A nanobody against a bacterial polymerase nucleotidyl transferase domain-containing protein

Target sequence: MIRRRKADTYAALNYTGVEDAMVTRLERAEILSYLHHHRDRLLGQYSLETIGVFGSVARSSYTEDSDVDLVVRFLPGTRRIHALKSALRSELEEAFGRPVQVASEKYIKPYYRSKILSETVYV

Starting nanobody, numbered sequentially along the chain: EVQLVESGGGLVQPGGSLRLSCVGSGRILSNTYLGWYRQAPGQEPEFLARITIRGSAFYADSVKGRFTISRDLAKSTVYLQMDYLKPEDTAVYYCNARRRFKRRRAWGQGTQVTVSS

Predicted starting complex, target first:
């Protein structure tokens, strides 16, 4: 049994060979595909040098309660960063149907910054 | 529980077109994210297209410009128009639905598309 022996009733009845672990990988792929598809526009529209995904999506430990965590680096001299982060979060929340957190690399505390960057998948 | 049924698959020559349909139970599509995926034998499943609750669509690079996702909420149906089909598009095609902020997806049983001369 690819799934637990007591798999959810409706999952078992509607199962098409797509497992829970595979669903998690597909959702990760959707998030990355959106970011790759819109990469140049996102960088230009939000004045970004880089954009990456970290946290549970990057580690493939994504759950139904997980946020989508992004880390970005703004172009030098970018003004109104708070407004740009808010706008980016809003776009991505609409696109993914998930809560999105956007972290600016420059303002991450040094301890967390190293951990975050070590697991980040850049697009 | 959401029930989804795909149809419209078949055999088509390279360069041809097909339109896939996915009918959902009830009026669920107005509050769901809808997507199309495919899986070829021996391959991992591949994301193709998604349409958001607000009706915005986006596509995987492999099908951008050739495939179009759309929906008819009154008929509880999502469509995938596939143009300029290639042999590498041969796969079982699945639709799915997910409510906002929920992980659980409803999947159809799939429809076979074969592109062969």
């Amino acid at each position: 049994m690819i799934r637990r022996r007591k798999a959810d009733t409706y999952a078992a009845l509607n199962y098409t060979g797509v497992e829970d672990a595979m669903v998690t990988r597909l959702e990760r792929a959707e998030i990355l595909s959106y970011l790759h598809h819109h990469r140049d526009r996102l960088l230009g529209q939000y004045s970004l040098e880089t954009i990456g995904v970290f946290g549970s999506v990057a580690r493939s430990s994504y759950t139904e309660d997980s946020d989508v965590d992004l880390v970005v680096r703004f172009l030098p001299g970018t003004r109104r960063i708070h407004a740009l982060k808010s706008a980016l979060r809003s776009e991505l929340e609409e696109a993914f149907g998930r809560p999105v957190q956007v972290a600016s690399e420059k303002y991450i505390k040094p301890y967390y910054r190293s951990k975050i960057l070590s697991e980040t998948v850049y697009v | 529980e959401v029930q989804l049924v795909e149809s419209g698959g078949g055999l088509v020559q390279p360069g041809g077109s097909l339109r896939l349909s996915c009918v959902g139970s009830g009026r669920i599509l107005s509050n769901t994210y809808l997507g199309w995926y495919r899986q070829a034998p021996g391959q991992e499943p591949e994301f193709l297209a998604r349409i958001t609750i607000r009706g915005s669509a986006f596509y995987a690079d492999s099908v951008k410009g050739r495939f179009t996702i759309s929906r008819d909420l009154a008929k509880s149906t999502v469509y995938l128009q596939m143009d300029y089909l290639k042999p590498e598009d041969t796969a079982v095609y699945y639709c799915n639905a997910r409510r906002r902020f929920k992980r659980r997806r409803a999947w159809g049983q799939g429809t076979q598309v074969t592109v062969s001369s």

Every structure and binding effect here comes from a prediction model, so each is a presumably reasonable guess and none is a measurement.

Mutant 1. Arg103Gln, in the binder's CDR3, is predicted to be probably harmful. The arginine rests against target Glu64, and the mutant cannot be placed reliably. Losing a positive charge beside an acidic residue may be the reason. The starting design remains the current lead.

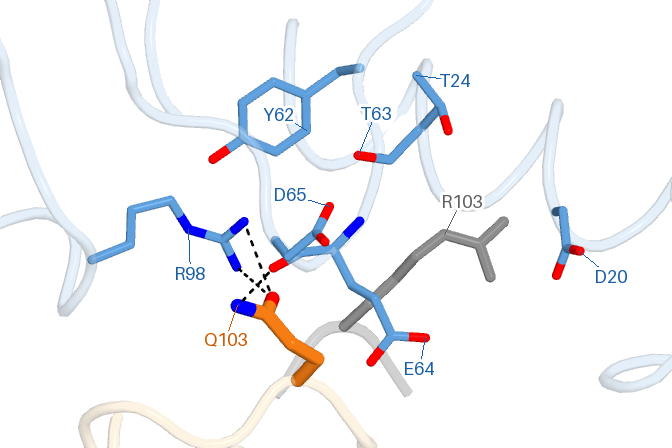
Arg103Gln near target Tyr62, Thr63 and Glu64, with the old side chain gray, the new one orange and target residues blue. These views use one predicted model apiece and draw its polar contacts as dashes; the text follows the consensus of the predictions, so the two can differ.

Mutant 2. With Phe58Arg in CDR2, predicted affinity falls sharply. The phenylalanine lies against target Tyr34, while the mutant has no dependable docking position. A long, charged side chain may fit this aromatic patch poorly.

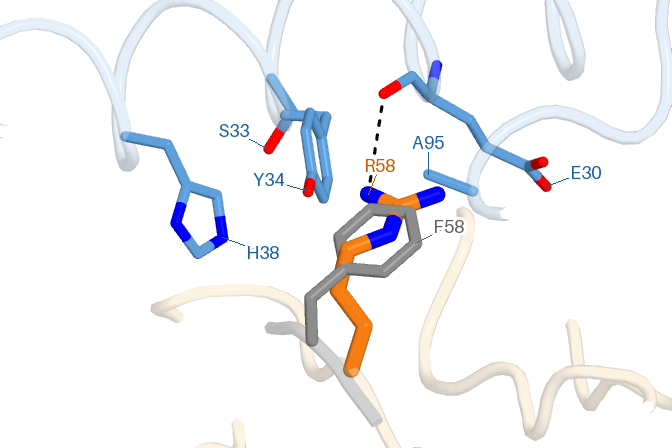
Phe58Arg with target Ser33, Tyr34 and His38.

Mutant 3. Arg50Phe/Arg98Ile greatly reduces predicted binding. Binder Arg50 and Arg98 form salt bridges with target Glu30 and Glu27, and hydrogen-bond to the target backbone at Ala95 and Phe96, respectively. Hydrophobic side chains can do neither job, and the mutant's placement is uncertain. We cannot tell which substitution costs more.

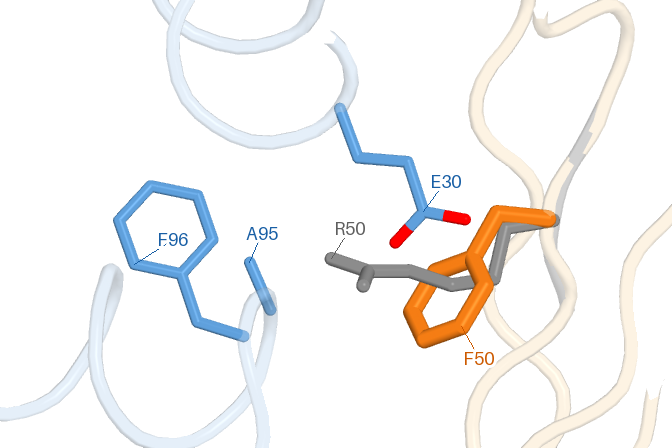
Arg50Phe, laid onto the earlier pose, with target Glu30, Ala95 and Phe96.

Mutant 4. Phe58Asn/Arg100Leu is predicted to be very harmful. It replaces the ring beside target Tyr34 and the arginine against target Gly97. No trustworthy complex emerges, and this pair alone cannot tell us which substitution is responsible.

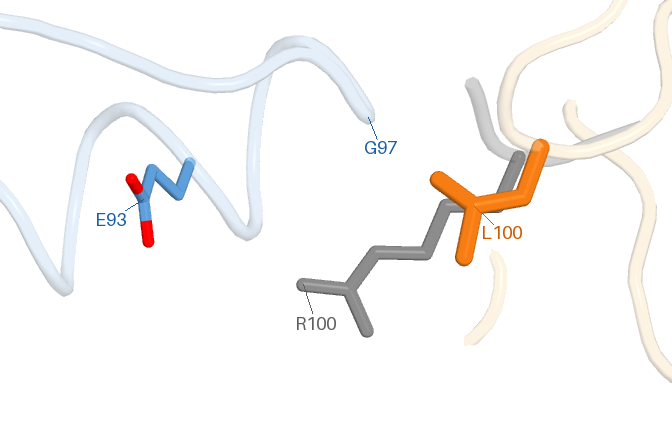
Arg100Leu, laid onto the earlier pose, with target Glu93 and Gly97.

Mutant 5. For Phe58Asn alone, predicted affinity rises greatly, making this the current lead. The asparagine keeps the contact with target Tyr34, reaches His37 and hydrogen-bonds to Ser33. The binder shifts, and its Arg50 now touches target Glu30 without a salt bridge. The new hydrogen bond plausibly helps, and the result points to Arg100Leu as the problem in mutant 4.

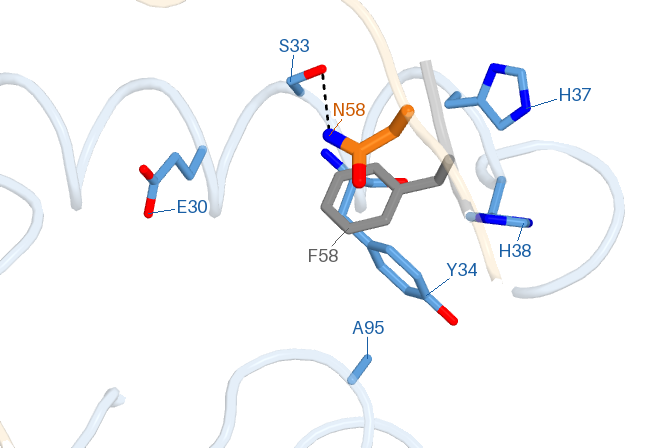
Phe58Asn with target Ser33, Tyr34 and His37.

Mutant 6. Predicted binding is much reduced by Tyr33Ser/Arg105Pro, and the model finds no convincing arrangement. Binder Tyr33, in CDR1, hydrogen-bonds to the backbone of target Glu94 and covers Phe96 and Gly97; binder Arg105 pairs with target Glu27 and Glu30. Serine probably lacks the reach, while proline removes the charge and may distort CDR3.

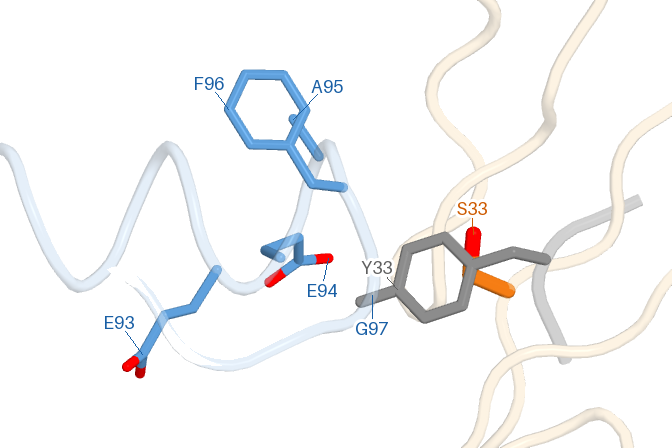
Tyr33Ser with target Glu94, Phe96 and Gly97.

Mutant 7. Tyr59Thr/Phe101Tyr is predicted to be helpful and joins Asn58 in the current lead. Binder residue 59 keeps its backbone hydrogen bond to target Ser33. Binder residue 101 still lies along target Gly97, Arg98 and Pro99, bonded backbone to backbone with Gly97. These unchanged contacts do not explain the gain.

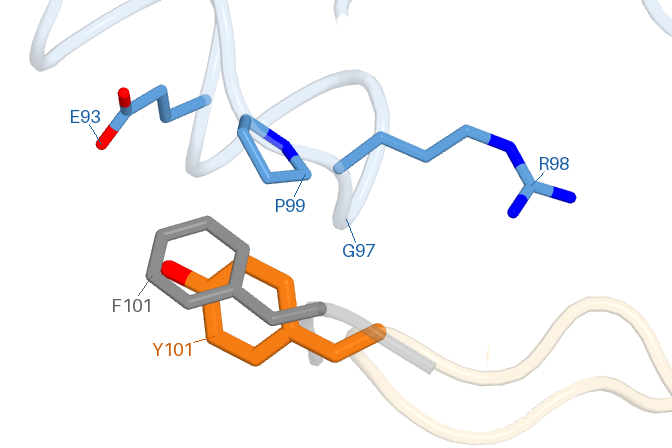
Phe101Tyr with target Gly97, Arg98 and Pro99.

Mutant 8. Predicted affinity falls with Tyr101Arg/Arg103Ile. Binder Arg101 keeps the backbone bond, but of the target residues the ring covered, it leans only on Pro99. In the current lead, binder Arg103 forms a salt bridge with target Glu27 and hydrogen-bonds to Thr24 and the backbones of Asp20 and Tyr62. Isoleucine offers only nonpolar contact with target Val23, Thr63 and Glu64. Either loss could matter.

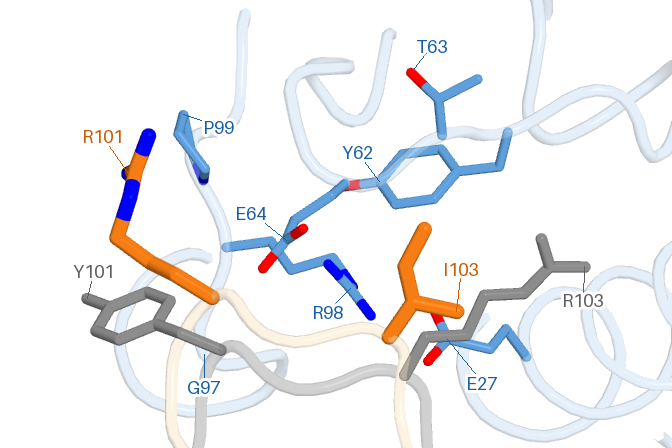
Tyr101Arg/Arg103Ile with target Glu27, Thr63, Glu64 and Pro99.

Mutant 9. Arg100Lys/Arg103Ile brings a large drop in predicted affinity. The lysine preserves the arginine's salt bridge to target Glu94 and its contact with Gly97, although binder Arg54 loses its own bridge to Glu94. The isoleucine touches only target Glu64. The missing polar network at binder position 103 is the likelier cause, but is not tested alone here.

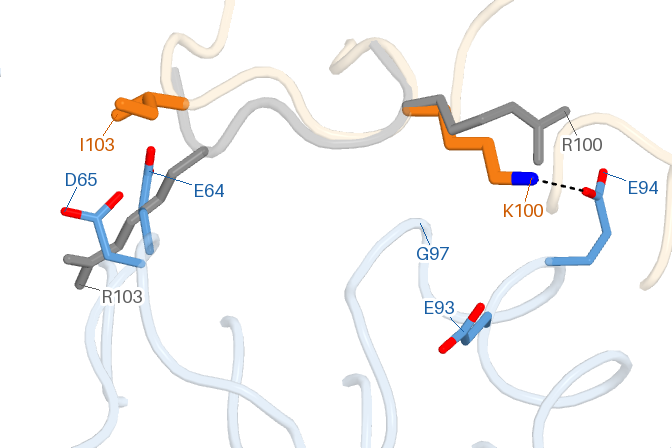
Arg100Lys/Arg103Ile, with the old binder laid onto the new pose, near target Glu64, Glu94 and Gly97.

Mutant 10. Asn58Phe/Tyr101Phe, restoring both original phenylalanines, is predicted to be harmful. Binder Phe101 makes the same contacts as tyrosine. Binder Phe58 touches target Ser33, Tyr34 and His37 but cannot hydrogen-bond to Ser33, and the shifted binder loses the bridge from its Arg100 to target Glu94. This fits a preference for hydrogen bonding at position 58, though both substitutions may contribute.

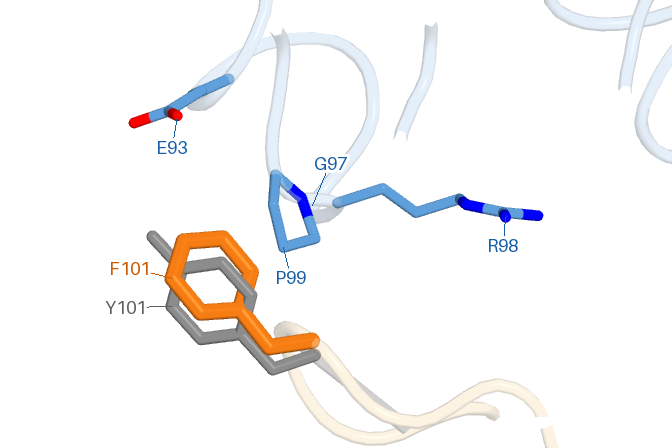
Tyr101Phe with target Gly97, Arg98 and Pro99.

Mutant 11. Arg103Lys reduces predicted binding. The lysine merely grazes target Tyr62, Thr63 and Glu64, and the links to Asp20, Thr24 and Glu27 disappear. Charge alone therefore seems insufficient: arginine's broad guanidinium group can donate hydrogen bonds to partners that lysine apparently cannot span.

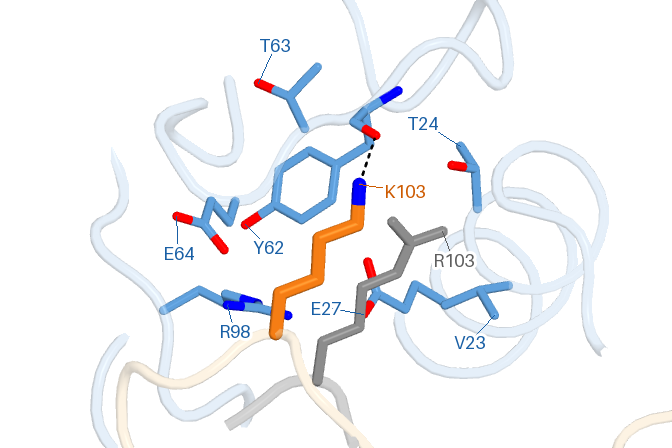
Arg103Lys with target Thr24, Glu27, Tyr62 and Glu64.

Mutant 12. Predicted binding is improved by Thr32Ser/Asn58Tyr, and both substitutions enter the current lead. Binder residue 32 has no lasting target contact before or after. Binder Tyr58 trades the hydrogen bond to target Ser33 for one to the backbone of Glu30, and lies against Glu30, Ser33, Tyr34 and His37. As the binder shifts, its Arg50 gains a salt bridge to target Glu30 and a bond to the Phe96 backbone. Tyrosine plausibly combines packing with hydrogen bonding, though Ser32 could help indirectly.

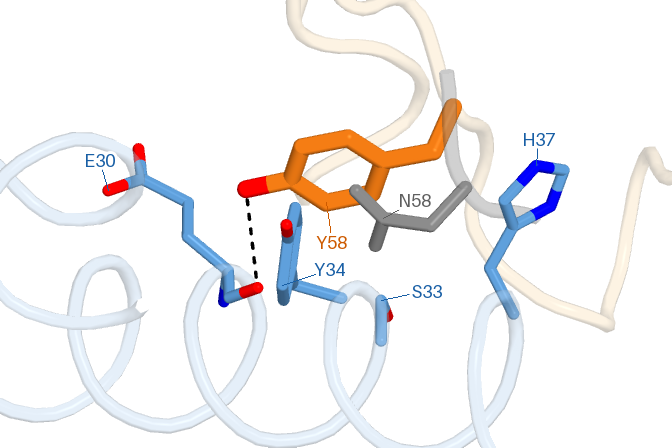
Asn58Tyr with target Glu30, Ser33, Tyr34 and His37.

Mutant 13. Under Tyr33Trp/Tyr101Arg, predicted affinity falls steeply. The tryptophan still bonds to the backbone of target Glu94, but loses the bond to Gly97 and the packing against Ala95 and Phe96. Binder Arg101 makes no stable contact, and binder Arg100 also lets go as the complex rearranges. Together, the substitutions seem to loosen the hold around target Gly97.

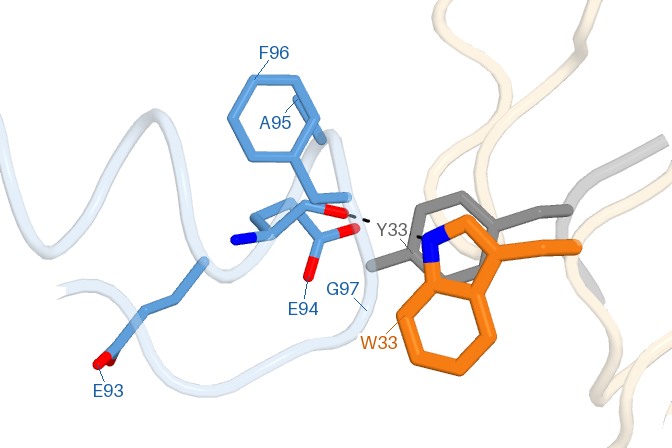
Tyr33Trp with target Glu94, Ala95, Phe96 and Gly97.

Mutant 14. Arg105His is predicted to be strongly harmful. The arginine forms salt bridges with target Glu27 and Glu30, whereas histidine only touches and hydrogen-bonds to Glu27, and the binder moves. Shorter and mostly neutral, histidine probably cannot satisfy this acidic stretch of helix.

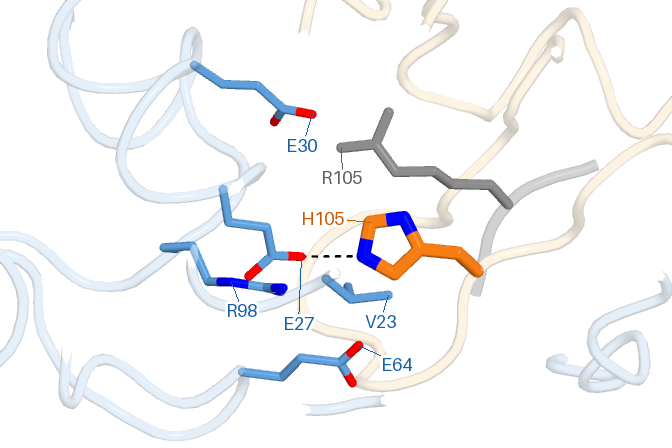
Arg105His with target Glu27 and Glu30.

Mutant 15. Arg103Gly/Ala106Arg lowers predicted affinity. Glycine gives up the arginine's bonds to target Asp20, Thr24, Glu27 and Tyr62, while binder residue 106 stays out of steady contact either way. An arginine moved along the loop apparently cannot stand in for the one removed.

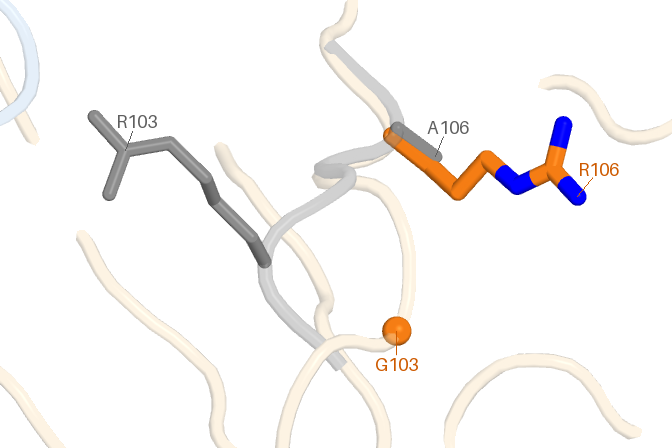
Arg103Gly/Ala106Arg, with the old binder laid onto the new pose and no target residue close enough to draw.

Mutant 16. With Tyr33Ser/Arg98Phe, predicted binding is greatly reduced. The serine loses the tyrosine's hold on target Glu94 through Gly97. Binder Phe98 touches target Phe96 and Gly97 but loses the arginine's hydrogen bonds to their backbones, and the binder shifts. Removing the positive charge near the target's own Arg98 does not appear to compensate, though neither substitution is isolated.

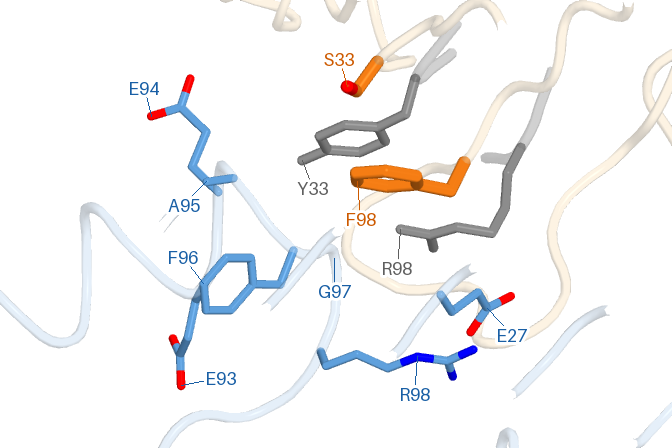
Tyr33Ser/Arg98Phe with target Glu94, Phe96, Gly97 and Arg98.

The best design overall is mutant 12, carrying Thr32Ser/Phe58Tyr/Tyr59Thr/Phe101Tyr relative to the start. Its predicted binding is greatly improved, and its interface is modelled with confidence.

Final sequence: EVQLVESGGGLVQPGGSLRLSCVGSGRILSNSYLGWYRQAPGQEPEFLARITIRGSAYTADSVKGRFTISRDLAKSTVYLQMDYLKPEDTAVYYCNARRRYKRRRAWGQGTQVTVSS

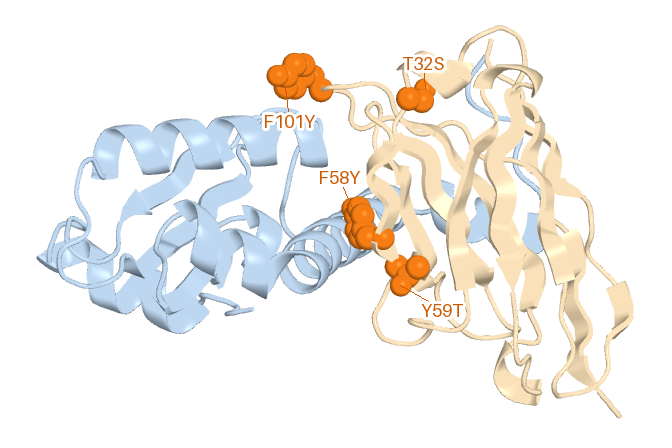
The final complex, with the target pale blue, the binder pale orange and side chains that differ from the start as orange spheres.

So what does this target want? The predictions favor arginines facing its acidic residues: binder Arg103 for target Glu27 and nearby polar groups, Arg105 for Glu27 and Glu30, Arg50 for Glu30, and Arg100 for Glu94. Along target Glu94 to Pro99, they favor hydrogen bonds to the backbone and aromatic cover, supplied by binder Tyr33, Arg50, Arg98 and Tyr101, although these positions were only changed in pairs. At binder position 58, beside target Ser33, Tyr34 and His37, they favor an uncharged side chain that can hydrogen-bond, such as asparagine or tyrosine. Binder framework residues Tyr37, Glu44 and Phe47 also touch the target but are untested.

The predictions argue against arginine at binder position 58, histidine at 105 and even the conservative lysine at 103. With less certainty, they also disfavor hydrophobic replacements for the interface arginines, serine or tryptophan at 33, and arginine at 101.